Side-chain replacements in a minibinder against the toxin YeeV

The target was the bacterial toxin YeeV. Its site was a largely helical surface bordered by loops, combining hydrophobic, polar and basic side chains.

Target sequence: MQTQQLSSTGETSPRPSPVEIWQRLLSHLLDRHYGLTLNDTPFGNDGVIKEHIEAGISLCDAVNFIVEKYDLVRTDRSGFNTETQSPLLTSIDILRARKATGLMTRNDYKVVTDITTGKYSGATQ

Starting 65-residue minibinder: SSAEEAVRARLRRYFRVLRDFGEEGTADAMEREVRSMNVRQLESYAPDVYEALKRKGLGEAAEAQ

Co-folded model of the target and the binder:
């Protein structure tokens, strides 16, 4: 039975899968803003990521759920006024992460937008 | 206030540019985010949106109208 031949060899893949896109962005966002690794969260499990993508959950909402559930604090803001600053991410943070990780290129931007905003459809229409 | 009206008008332009270039989901999310902001928060947010738009083609469209 040859049912486990998944194409998971993306060492030099120029087109990352939806799960890989989430992994790259989550890893960047967690590290930059909260000082965490992917494995410090449930998103260290690829299946969890896949479930979120399939459920149409935005990347921003997924991180913000973790931030609220674990009372995370931002580590990337030096002494700013917490009365006006939320620990939550915004869509600006997502765009910055996409730029920083190379996921805002001409070839990828719409697919990445759809995957990160909960509008991705694995099947056409 | 006049300052608030001006920054919200600028943000609506940025959101229209985002939609025109296929970033509708991002624009929708940003619209939700700014809904509860005061003018001070908006004045901090709007330049950050513009900086995030700065890519070939998007920066020019945002300035053009």
């Amino acid at each position: 039975m040859q049912t486990q031949q998944l194409s998971s060899t993306g060492e030099t893949s120029p087109r990352p899968s939806p799960v890989e896109i989430w992994q790259r962005l989550l890893s960047h966002l967690l590290d930059r803003h909260y000082g965490l690794t992917l494995n410090d969260t449930p998103f260290g499990n690829d299946g969890v990521i896949k479930e979120h993508i399939e459920a149409g959950i935005s990347l921003c909402d997924a991180v913000n759920f973790i931030v609220e559930k674990y009372d995370l604090v931002r580590t990337d803001r030096s002494g700013f006024n917490t009365e006006t600053q939320s620990p939550l991410l915004t869509s600006i943070d997502i765009l910055r992460a996409r730029k920083a990780t190379g996921l805002m290129t001409r070839n990828d931007y719409k697919v990445v937008t759809d995957i990160t905003t909960g509008k991705y459809s694995g099947a056409t229409q | 206030s006049s300052a608030e009206e001006a920054v919200r008008a600028r943000l609506r332009r940025y959101f229209r540019v985002l939609r025109d270039f296929g970033e509708e989901g991002t624009a929708d999310a940003m619209e939700r985010e700014v809904r509860s902001m005061n003018v001070r928060q908006l004045e901090s947010y709007a330049p950050d949106v513009y900086e995030a738009l700065k890519r070939k083609g998007l920066g020019e469209a945002a300035e053009a109208q």

All structures and binding effects described here were computed, and would need confirming by experiment. Initially, binder M30, Y45, D48 and V49 gathered around target I92, while binder E23, D28 and D48 formed salt bridges with target R98, K119 and R96, respectively.

1. For D48Y with K56S, the predicted binding verdict was unfavorable. In helix 3, binder D48 had lain against target I92 and paired with R96, whereas binder K56 had no stable partner. The design could not be placed reliably; losing the salt bridge may have contributed.

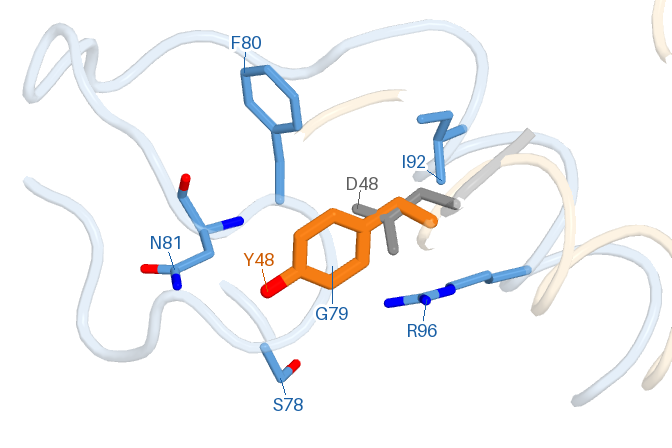
D48Y near target I92 and R96, with the old side chain gray, the new one orange and target residues blue. In every panel, a dashed line is a polar contact in that particular model; a bond that most other predictions lack is treated as absent in the text.

2. When T26A was modeled, the complex was destabilized. Binder T26, in helix 2, had rested on target L95. No dependable binding mode emerged, but alanine was plausibly too small to maintain that packing.

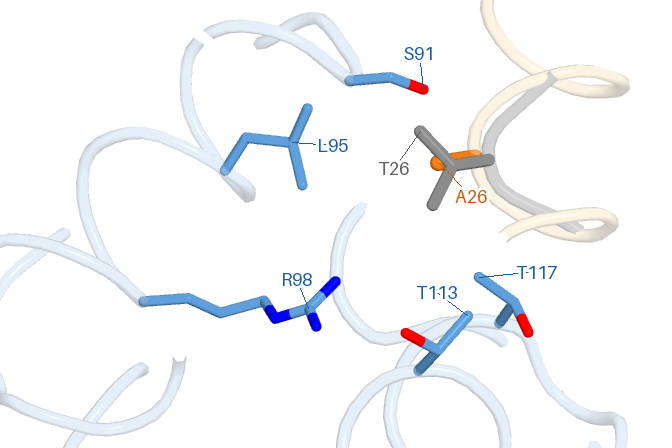
T26A overlaid on the earlier pose, near target L95, R98 and T113.

3. When it came to D48N with K54M, predicted binding got worse. Asparagine kept the approximate shape of binder D48 without the charge that paired with target R96; binder K54, also in helix 3, had made no lasting contact. The pose was uncertain, leaving charge loss only a possible cause.

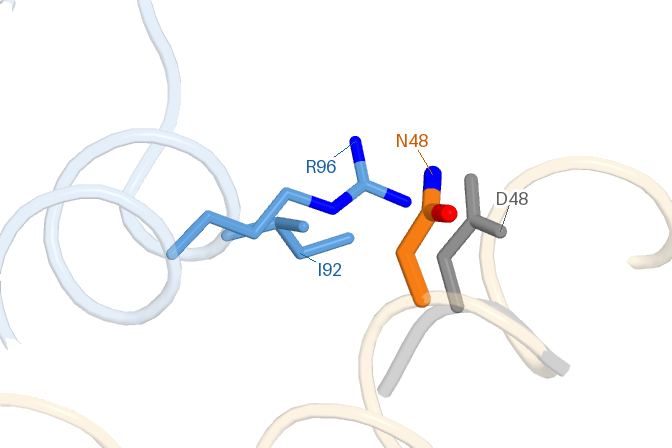
D48N overlaid on the earlier pose, beside target I92 and R96.

4. Against the target, the D28N and M30F form was predicted to perform worse than the running best. In helix 2, D28 had paired with target K119, and M30 had met target S91 and I92. Without a trustworthy pose, either the missing charge or the rigid ring could have been responsible.

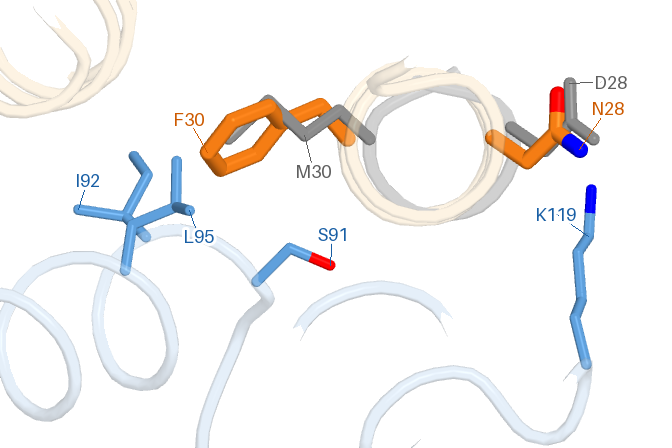
M30F and D28N overlaid on the earlier pose, with target S91, I92 and K119.

5. Taken together, Y45F and R55E appeared binding-neutral in the model. In helix 3, F45 kept the tyrosine's contact with target I92 and added T90, while E55 reached target K99 where arginine had lacked a steady partner. The starting design remained the running best.

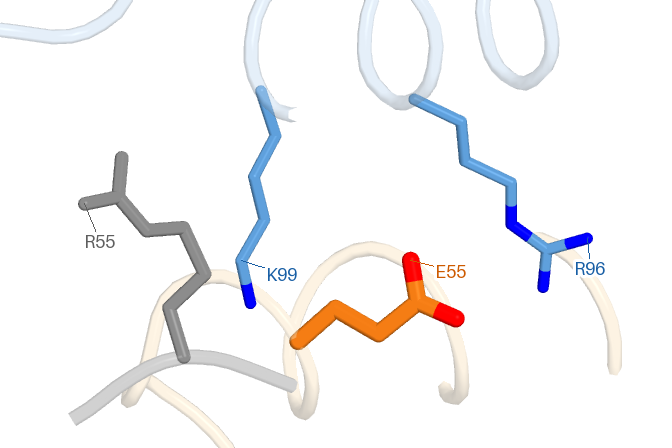
R55E near target R96 and K99, with the old binder overlaid on the new pose.

6. Judged against the running best, R55E alone conferred improved predicted binding and was carried forward. The glutamate only grazed target R96 and K99, so the benefit probably came from exchanging a positive charge for a negative one near these basic residues. By comparison, Y45F seemed to have offset this gain in design 5.

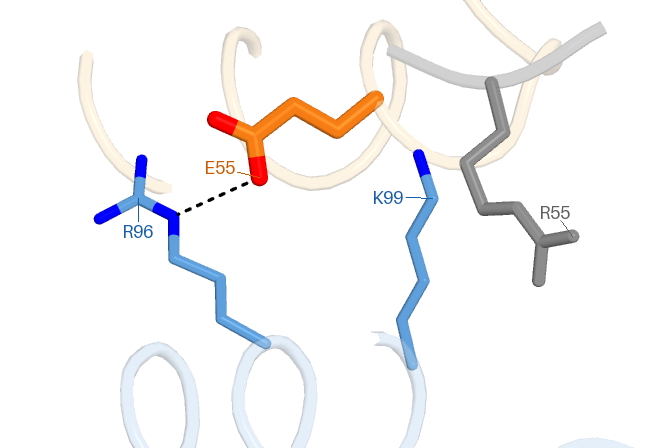
R55E beside target R96 and K99, with the old binder superimposed on the new pose.

7. For E33A with D48R, the computed verdict was strongly unfavorable. Binder E33, in helix 2, had contacted target T90 and hydrogen-bonded to the backbone and side chain of S91; binder D48 had touched target I92. No reliable pose resulted. Alanine could not supply those bonds, and arginine may have repelled target R96.

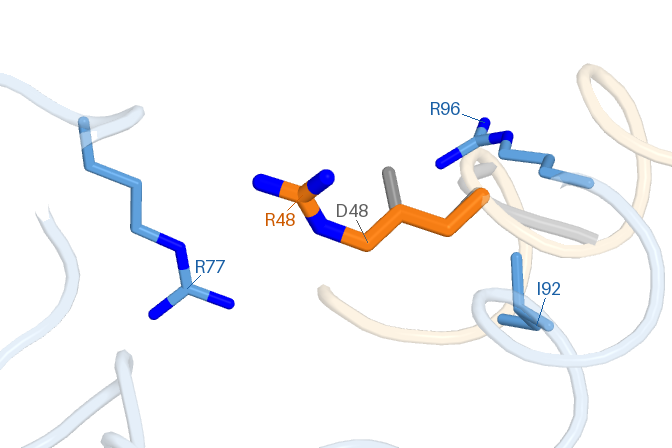
D48R overlaid on the earlier pose, with target R77, I92 and R96.

8. When G25Y was modeled, the complex was greatly destabilized. Binder G25, in helix 2, had brushed target T113, T117 and K119. The design had no convincing placement, suggesting that this close approach left no room for a ring.

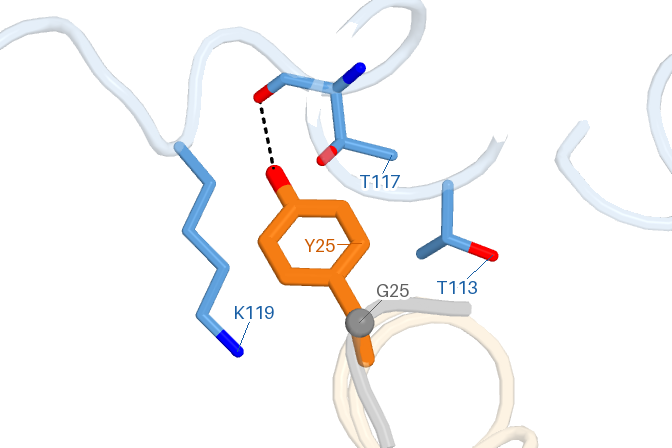
G25Y with target T113, T117 and K119.

9. When it came to G25W with A29Y, predicted binding got much worse. Both small helix 2 residues had lightly touched the target, G25 at target T113, T117 and K119, and A29 at target S91. The pose became uncertain, plausibly through crowding by one or both aromatic groups.

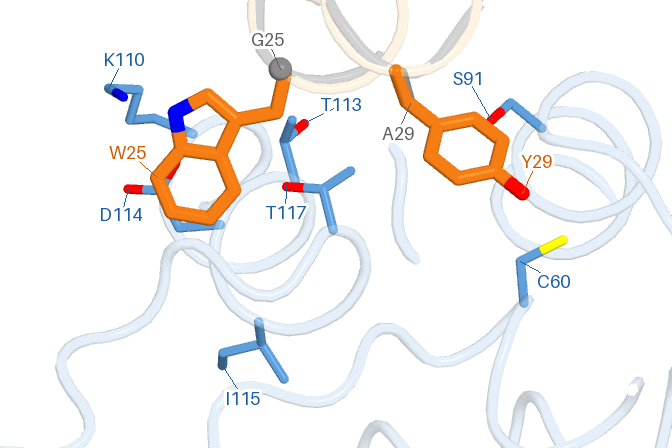
G25W and A29Y overlaid on the earlier pose, near target C60, S91, T113 and T117.

10. The M30L and S44T form performed worse in the model than the running best. Binder M30 had packed against target S91 and I92, while S44, in helix 3, had no consistent contact. Branched leucine may have fitted less well than flexible methionine, although no firm pose was available to confirm this.

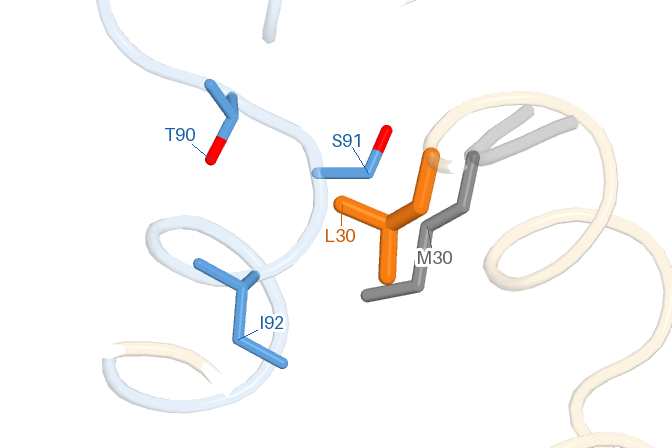
M30L with target T90, S91 and I92.

11. Taken together, S44R and K56L appeared to favor predicted binding strongly, and both were carried forward. In helix 3, R44 gained a glancing contact with target T84. Binder K56 had by now rested on target M104, and L56 kept that contact while adding target L95. Leucine plausibly suited this hydrophobic pair, though neither replacement was tested alone.

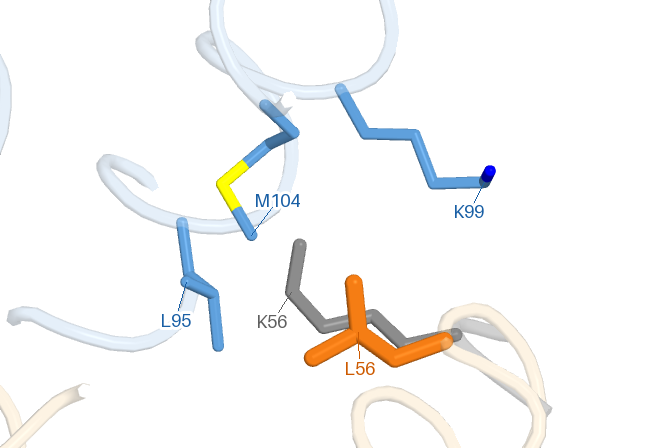
K56L with target L95, K99 and M104.

12. Judged against the running best, F21T with G25L conferred greatly diminished predicted binding. Binder position 21, in helix 1, lost its backbone hydrogen bond to target Y109. Binder L25 pressed against target T113 and K119, while binder E23, T26 and D48 lost their packing against target T113, L95 and I92, respectively. The added bulk may have pushed the surfaces apart.

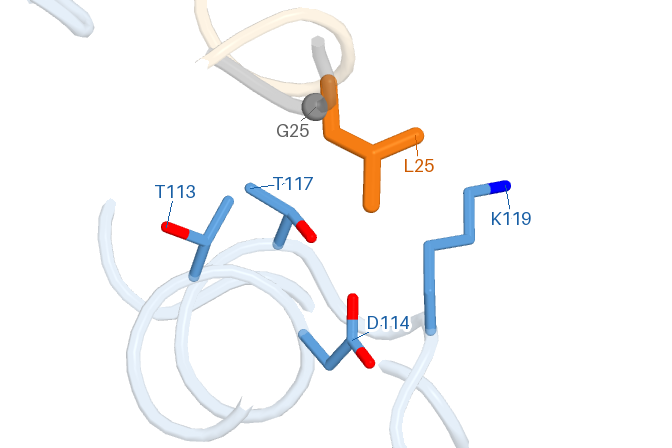
G25L with target T113, T117 and K119.

13. For E23S with E51A, the predicted verdict was strongly unfavorable. Binder loop residue E23 had formed a salt bridge with target R98, touched Y109 and hydrogen-bonded to T113. Serine kept only packing against target T113 and bonded to D114 instead. In helix 3, A51 lost a faint contact with target R96, and binder E55 lost its salt bridge there. New packing elsewhere apparently could not compensate.

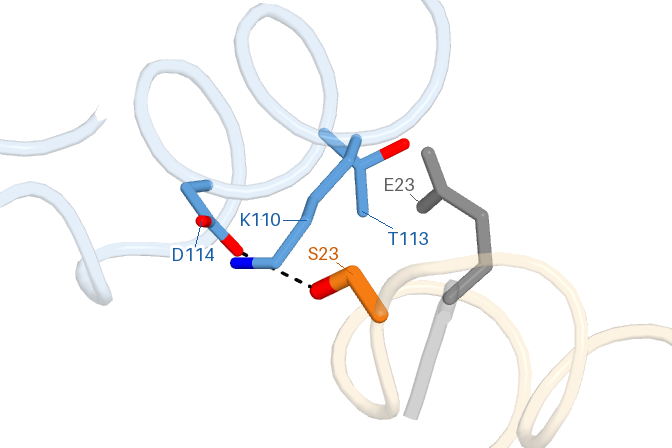
E23S near target K110, T113 and D114, with the old binder overlaid on the new pose.

14. When D28E and V49L were modeled, the complex was stabilized, and both were carried forward. Binder E28 retained the salt bridge with target K119, and L49, in helix 3, stayed against target I92. Binder A52 and L56 gained contacts with target R96 and K99, respectively, while T26 left target L95. The longer side chains perhaps adjusted how the helices sat.

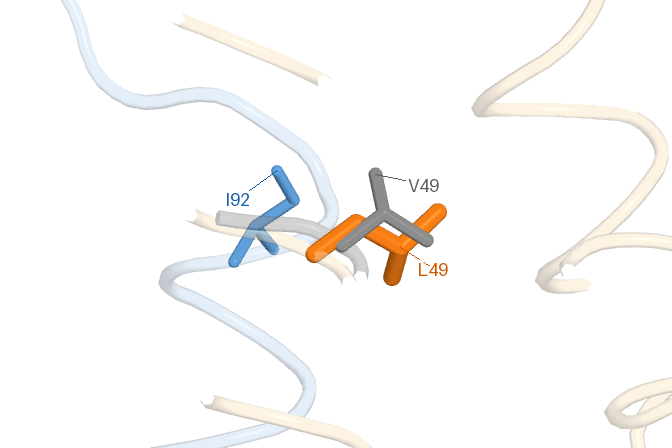
V49L beside target I92.

15. When it came to E33R with A52W, computed binding got much worse. Binder E33 had hydrogen-bonded to target S91, and A52, in helix 3, had sat against target R96. No credible pose remained. Arginine could not accept those bonds, and tryptophan may have been too large.

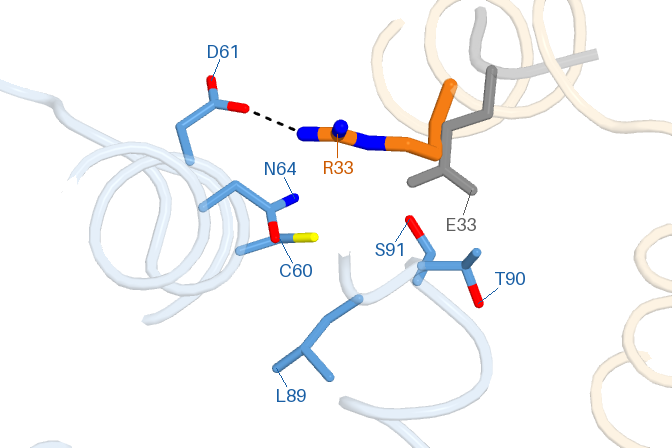
E33R with target C60, D61, T90 and S91.

16. The R44F and L56F form was predicted to perform worse than the running best. Binder F44 contacted target Q85, as arginine had in the running best. Binder F56 kept target L95 and M104 but lost K99, although binder E55 gained a backbone hydrogen bond there. The flat ring may have fitted less well than leucine, but its effect was not isolated.

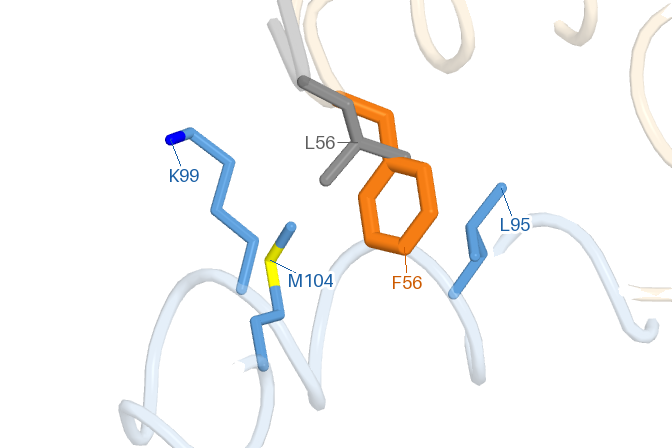
L56F with target L95, K99 and M104.

17. Taken on its own, R44I appeared binding-neutral in the model and was not kept. Binder R44 had leaned on target Q85, whereas isoleucine only skimmed target T84 and Q85. Neither the charge nor the reach of arginine therefore seemed essential.

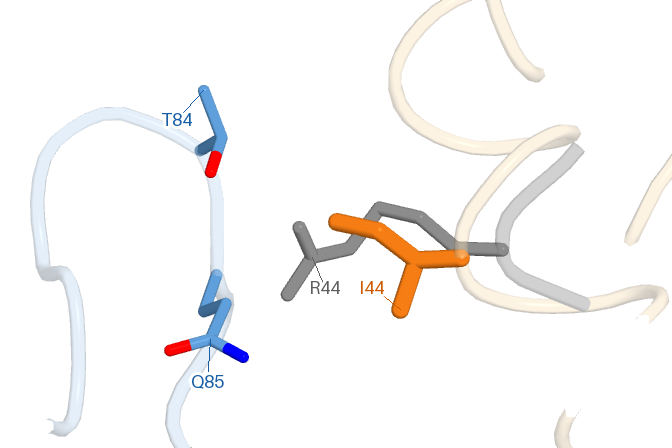
R44I with target T84 and Q85.

Design 14 was the best overall, carrying D28E, S44R, V49L, R55E and K56L. It had a confidently modeled interface and was predicted to bind far better than the starting design.

Final sequence: SSAEEAVRARLRRYFRVLRDFGEEGTAEAMEREVRSMNVRQLERYAPDLYEALKELGLGEAAEAQ

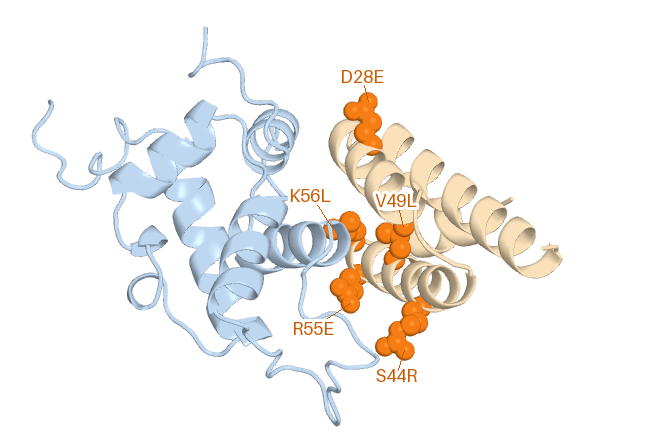
The final complex, with the target pale blue, the binder pale orange and side chains differing from the start as orange spheres.

The predictions favored a binder with hydrophobic packing bordered by acidic residues. Binder M30, Y45 and L49 surrounded target I92, while binder L56 covered target L95, K99 and M104. Acidic side chains complemented the basic rim: E23 met target R98, E28 met target K119, and D48 and E55 met target R96. Binder E33 supplied hydrogen-bond acceptors for target S91, and position 44 accommodated arginine or isoleucine. The predictions disfavored bulk in place of binder G25 and alanine in place of T26. On the weaker evidence of paired replacements, they also disfavored removing the interface acids, exchanging M30 for leucine or phenylalanine, and placing aromatic rings at binder positions 29, 52 or 56.